Binder variants against a Bacillales phage protein

The target is a phage protein from Bacillales, or possibly one domain of it: MNEQILDWITRFQRDKDIEALAHLKKYCFRMIEPLIVEFTCKHGKEAGELLRLKWDKRFYFIFTKYQVNVGLSLDTFVHNTYRFYFMQELKKAGY

The starting design is a 64-residue minibinder: NIDIKSASEAYEILAKIEKKVSSKDSYKIIEDIYDQELSKGSSSSTYKQKIFILDTFLDLYEMQ

Computed backbone of the complex, before any changes:
Amino acid sequence: MNEQILDWITRFQRDKDIEALAHLKKYCFRMIEPLIVEFTCKHGKEAGELLRLKWDKRFYFIFTKYQVNVGLSLDTFVHNTYRFYFMQELKKAGY
Amino acid sequence: NIDIKSASEAYEILAKIEKKVSSKDSYKIIEDIYDQELSKGSSSSTYKQKIFILDTFLDLYEMQ
């Protein structure tokens, strides 16, 4: 894991550093946006618009849960967590 | 259908649940599996990772 990413995780988890979380959000959106595009292609524009509204609502929670020391990469954790989250939100919306 | 980055059996378990049940039913099934796994009490890294993933998803699905 990049040392800068690790520093942001540490600052957020220890101190609830909101600027560190904002940096993490910019970094992680590179992995989240392709998921939104994938579901947009599968379910249509309205599904994609819903996910663009919903994705930020769980970002804080995801970084309160992530544990650096359990051997799961941040990229895998973010990708998989957001894929399941988006599937759940689309199910609730009727897709 | 579900394109997950496989890193733990926990994600494969979650994917199977997701395909077969509604969102509301998913929480109870994951909770039962979590409780079963927690009772084993292993010190292995793969077990700790599995517990971490299941615990995270219980919290995620509860917020729904």

All structures and outcomes are computed, with each effect judged by a prediction model's score for the interface and nothing measured in the laboratory.

Trial 1, K5Y+E18I+F52Y+M63L, is far inferior to the starting design by the score. In helix 1, E18 forms a salt bridge with target K91 and a hydrogen bond with target Q88, and isoleucine loses both. Y5 leaves target H79 and N80, and neighbouring loop contacts also go. Y52 adds hydrogen bonds to the target backbone and L63 keeps the methionine's contacts, which apparently cannot compensate. The start remains the working design.

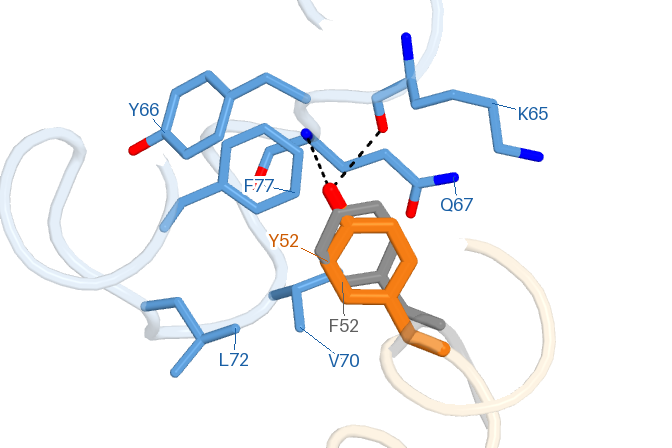
F52Y is shown with target K65, Y66, Q67 and F77, with the old side chain gray, the new one orange and the target's residues blue. Dashes in these pictures mark polar contacts in a single prediction; the text counts only contacts that most of the models share.

Trial 2, I2V+D59E, has a negative predicted effect. In the N-terminal loop, V2 trades target R83 for F84. In helix 3, E59 retains both the packing against target F61 and the salt bridge to K65. Such similar contacts do not explain the decline.

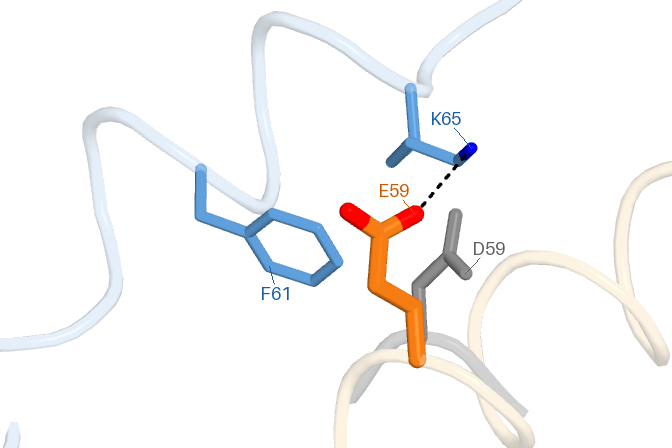
D59E is shown with target F61 and K65.

In trial 3, A7Y+I53M has a large negative predicted effect. M53 extends from target L72 to F77 and N80, but Y7 finds no lasting partner where alanine grazed target L72 and T76. The binder shifts and helix 2 meets target F84, possibly because the larger side chains do not fit the original arrangement.

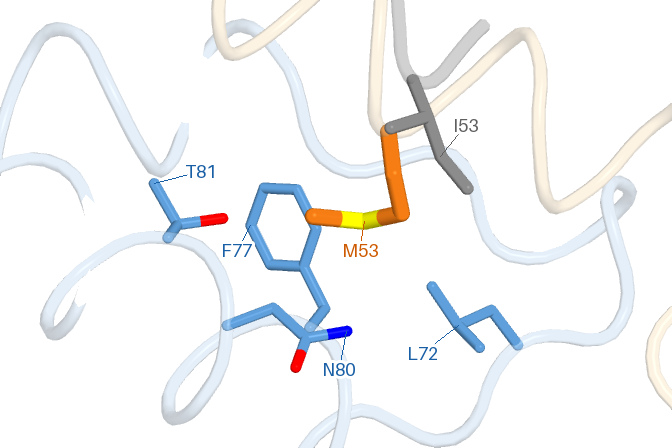
I53M is shown with target L72, F77, N80 and T81.

Trial 4, D55Q+F57S, scores as far inferior. These helix 3 edits remove the charge that pairs with target K65 and the ring that lies against target T81 and F84. The variant cannot be placed reliably on the target, and either loss could be responsible.

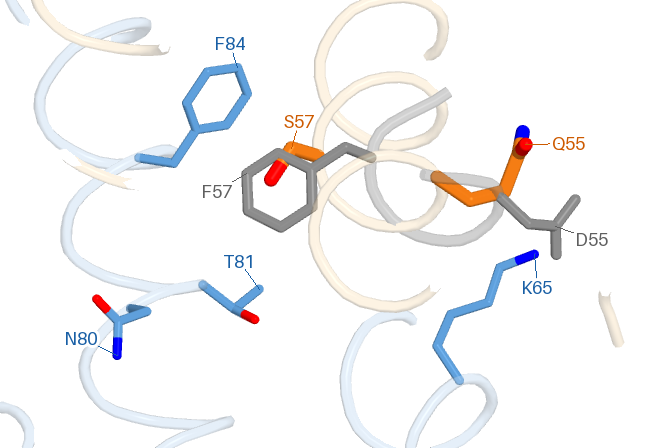
D55Q+F57S is shown with target K65, N80, T81 and F84.

For trial 5, D3W+K5N+Y11H+F52W, the predicted effect is strongly negative. W52 keeps the phenylalanine's partners and adds a hydrogen bond to the backbone of target K65. However, the binder moves and the other three positions disengage, including position 11, where tyrosine rested on target L72 and N80. No single edit can be blamed.

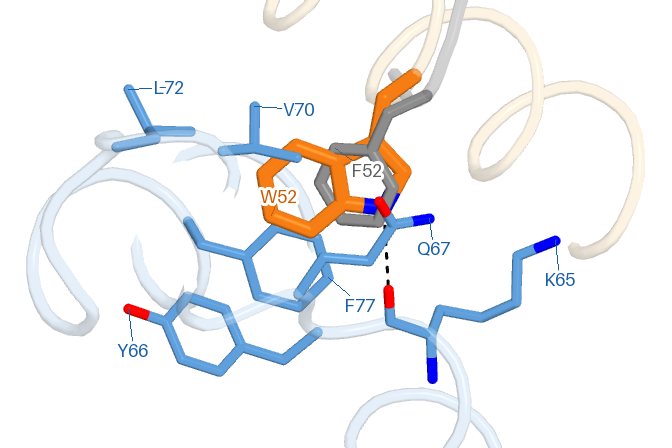
F52W is shown with target K65, Y66, Q67, V70, L72 and F77.

Trial 6, I4A+E18H, leaves the score essentially unchanged and is not carried forward. Both positions lose their contacts, including those with target F84. The binder settles differently, with its S26 hydrogen-bonding to target Q88 and its I29 against target F84 and M87. These helix 2 contacts may offset the losses.

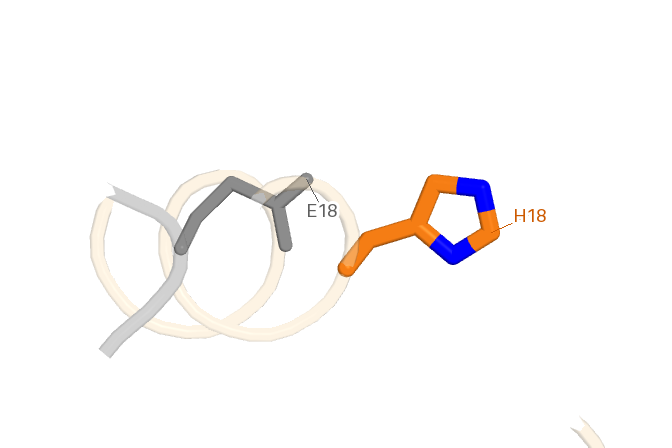
E18H is shown with the old binder laid onto the new pose and no target residue near enough to draw.

Trial 7, E9D+E12A, is superior by the score and becomes the working design. Neither helix 1 position contacts the target consistently, before or after. Elsewhere, binder L60 and Y61 gain packing against target F84 while the N-terminal loop gives up several contacts. The benefit seems indirect, and those loop contacts appear dispensable.

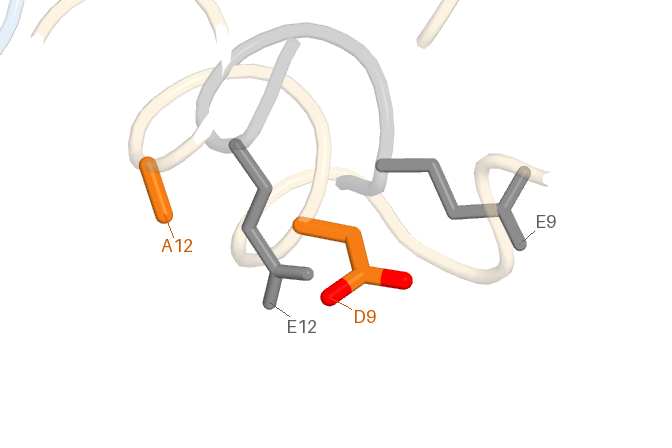
E9D+E12A is shown with no target residue near enough to draw.

Trial 8, L14E+K48A, is far inferior to the new working design. A48 grazes target V70 much as lysine did, while E14 loses the leucine's light contact with target F84. The binder shifts, and its Y11 and E18 lose packing. A charge beside the hydrophobic ring of target F84 is plausibly unfavorable.

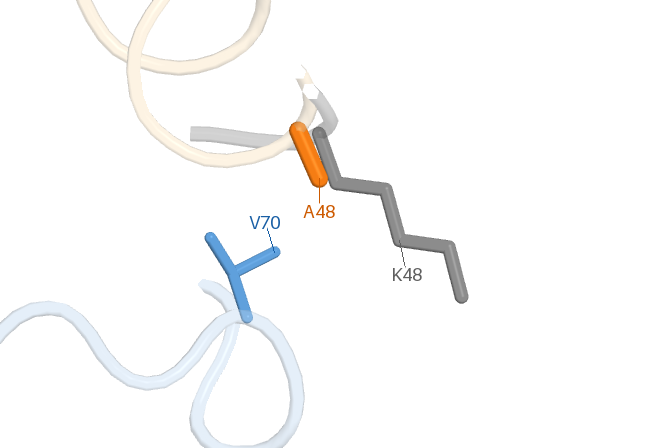
K48A is shown with target V70.

In trial 9, D9E+K19E+I29K+D35E produces a large negative predicted effect. Positions 9 and 35 stay clear of the target, E19 loses a marginal contact with target M87, and K29 in helix 2 now lies against that methionine. The unedited binder E18 loses packing with target F84 and Q88, suggesting that this edge of the interface is disturbed.

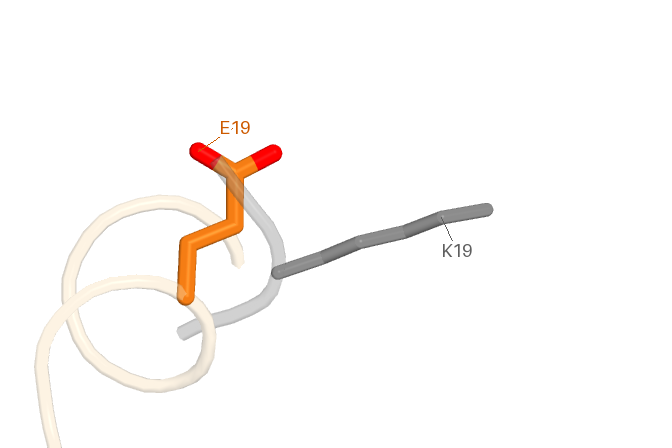
K19E is shown with the old binder laid onto the new pose and no target residue within drawing range.

Trial 10, Y11N+D55T+F57L+M63L, is far inferior by the score. N11 only brushes the target, T55 lacks the salt bridge to target K65, and position 63 loses its backbone hydrogen bond to target R58. L57 still reaches target T81 and F84, but the binder is displaced. Several losses probably add up.

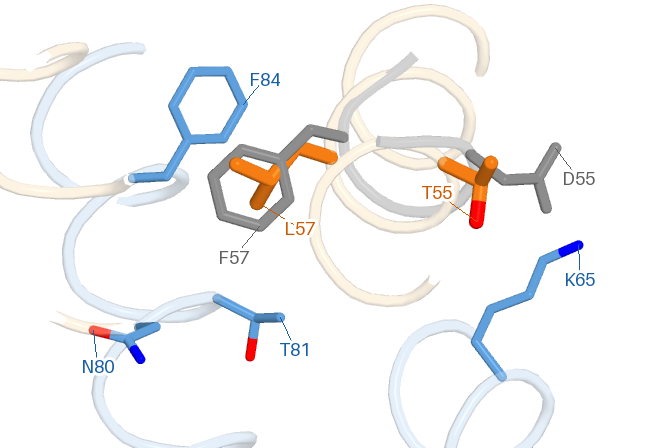
D55T+F57L is shown with target K65, N80, T81 and F84.

The predicted effect of trial 11, E18K+F52Y, is strongly negative. No reliable arrangement of the complex emerges, so the new contacts are unknown. Lysine replaces an acid that paired with target K91, making repulsion a reasonable explanation, although the added hydroxyl at position 52 may also contribute.

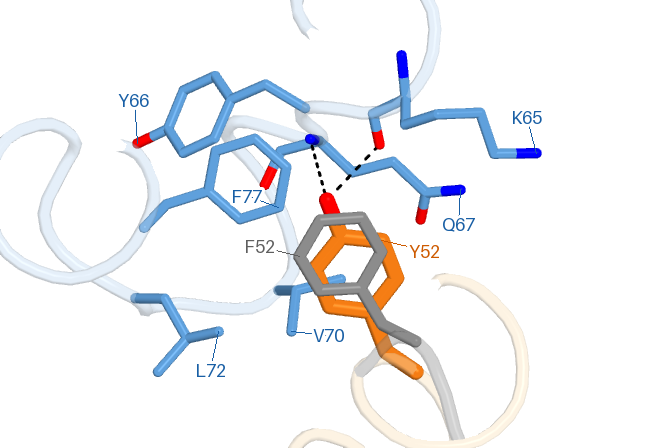
F52Y is shown with target K65, Y66, Q67, V70, L72 and F77.

Trial 12, Y11W+E18R+Y61P+Q64D, scores as far inferior. The original residues touch target L72, N80, F84, Q88 and K91, among others, whereas the variant has no dependable placement. Arginine again reverses the charge facing target K91, and proline both removes a ring from target F84 and may distort helix 3.

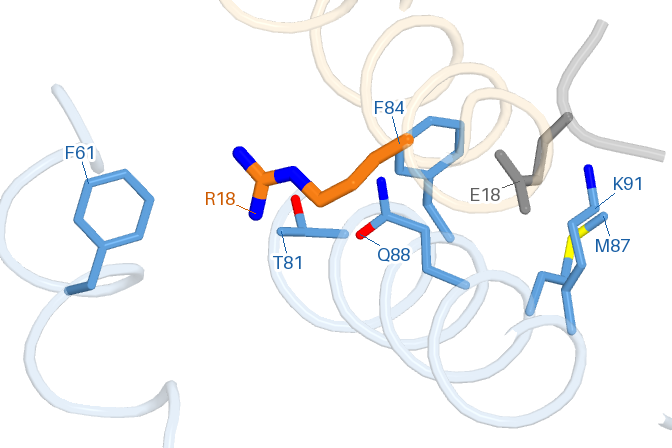
E18R is shown with target F84, M87, Q88 and K91, with the variant laid onto the earlier design's pose.

Trial 13, F52L+D59N, has a positive predicted effect, and both edits enter the working design. L52 keeps target K65, Q67 and F77 but gives up Y66, V70 and L72. N59 stays against target F61 without the salt bridge to K65. Meanwhile, binder K48 gains target V70, Q49 hydrogen-bonds to the backbone of target G71, and L60 reaches target R58. The smaller leucine may let helix 3 sit better, though its effect is not isolated.

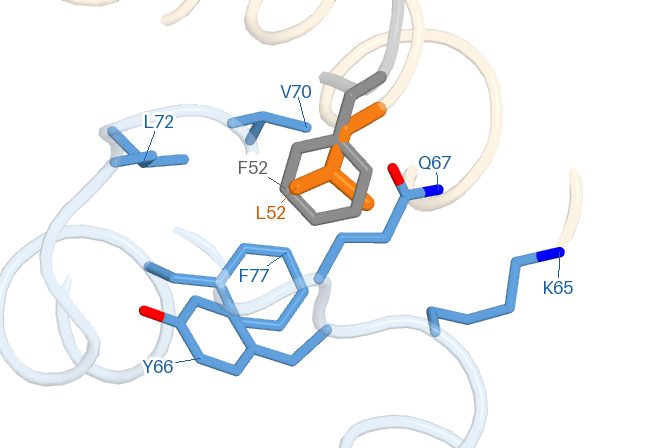
F52L is shown with target K65, Y66, Q67, V70, L72 and F77.

Trial 14, A12E+V21E+N59D+E62K, is superior by the score and becomes the working design. Two edits restore starting residues, and D59 regains its salt bridge to target K65. In a loop, E21 keeps the backbone hydrogen bond to target K91, while E12 and K62 make no persistent contact. Binder A15 also gains target M87. The restored charge pair is a plausible contributor, but the four edits cannot be separated.

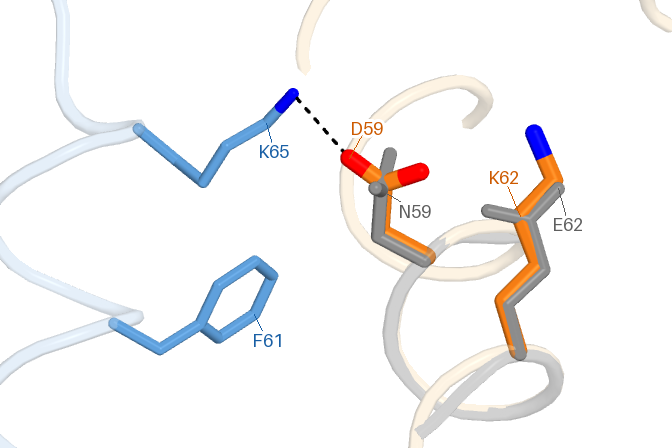
N59D+E62K is shown with target F61 and K65.

In trial 15, L14I+Q49R+D59A+L60M has a large negative predicted effect. R49 loses the hydrogen bond to the backbone of target G71, and A59 cannot pair with target K65. I14 and M60 both pack against target F84, although M60 leaves target R58. The added hydrophobic contact apparently does not make up for these losses.

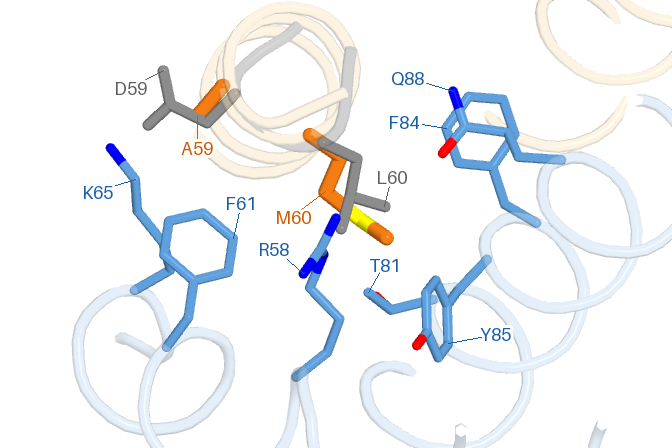
D59A+L60M is shown with target R58, F61, K65, F84 and Y85.

Trial 16, Y11S+E18M, is inferior by the score and is not kept. S11 hydrogen-bonds to target N80 but loses the tyrosine's packing with T76. M18 lies along target F84, M87 and Q88 without the salt bridge to K91. Losing the ring, the charge or both may account for the decline.

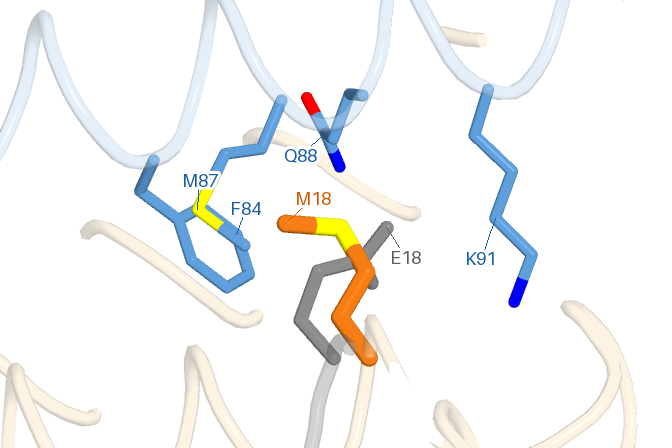
E18M is shown with target F84, M87, Q88 and K91.

The best design overall comes from trial 14, differs from the start by E9D+V21E+F52L+E62K, and is far superior to it by the score, with a confidently predicted interface: NIDIKSASDAYEILAKIEKKESSKDSYKIIEDIYDQELSKGSSSSTYKQKILILDTFLDLYKMQ

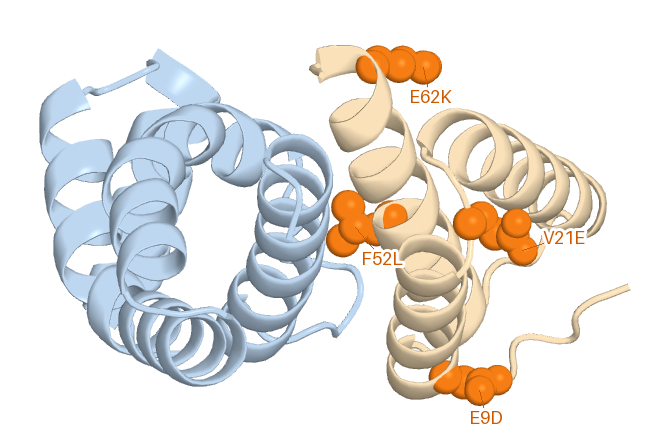
The final complex is shown with the target pale blue, the binder pale orange and side chains that differ from the start as orange spheres.

The predictions favor an interface carried mainly by binder helix 3. Glutamine at 49 bonds to the backbone of target V70 and G71, leucine at 52 meets target Q67 and F77, and aspartates at 55 and 59 pair with target K65, although asparagine at 59 is tolerated alongside L52. Hydrophobic side chains at 53, 57, 60, 61 and 63 cover target L72, F84, Y85 and F61. On helix 1, the predictions favor tyrosine at 11 against target T76 and N80, and glutamate at 18 facing target K91.

Because every trial combines edits, the features to avoid are inferences. They are a positive charge at 18, an acid at 14, larger aromatics at 52, proline in helix 3, and the joint loss of the acid at 55 and the ring at 57.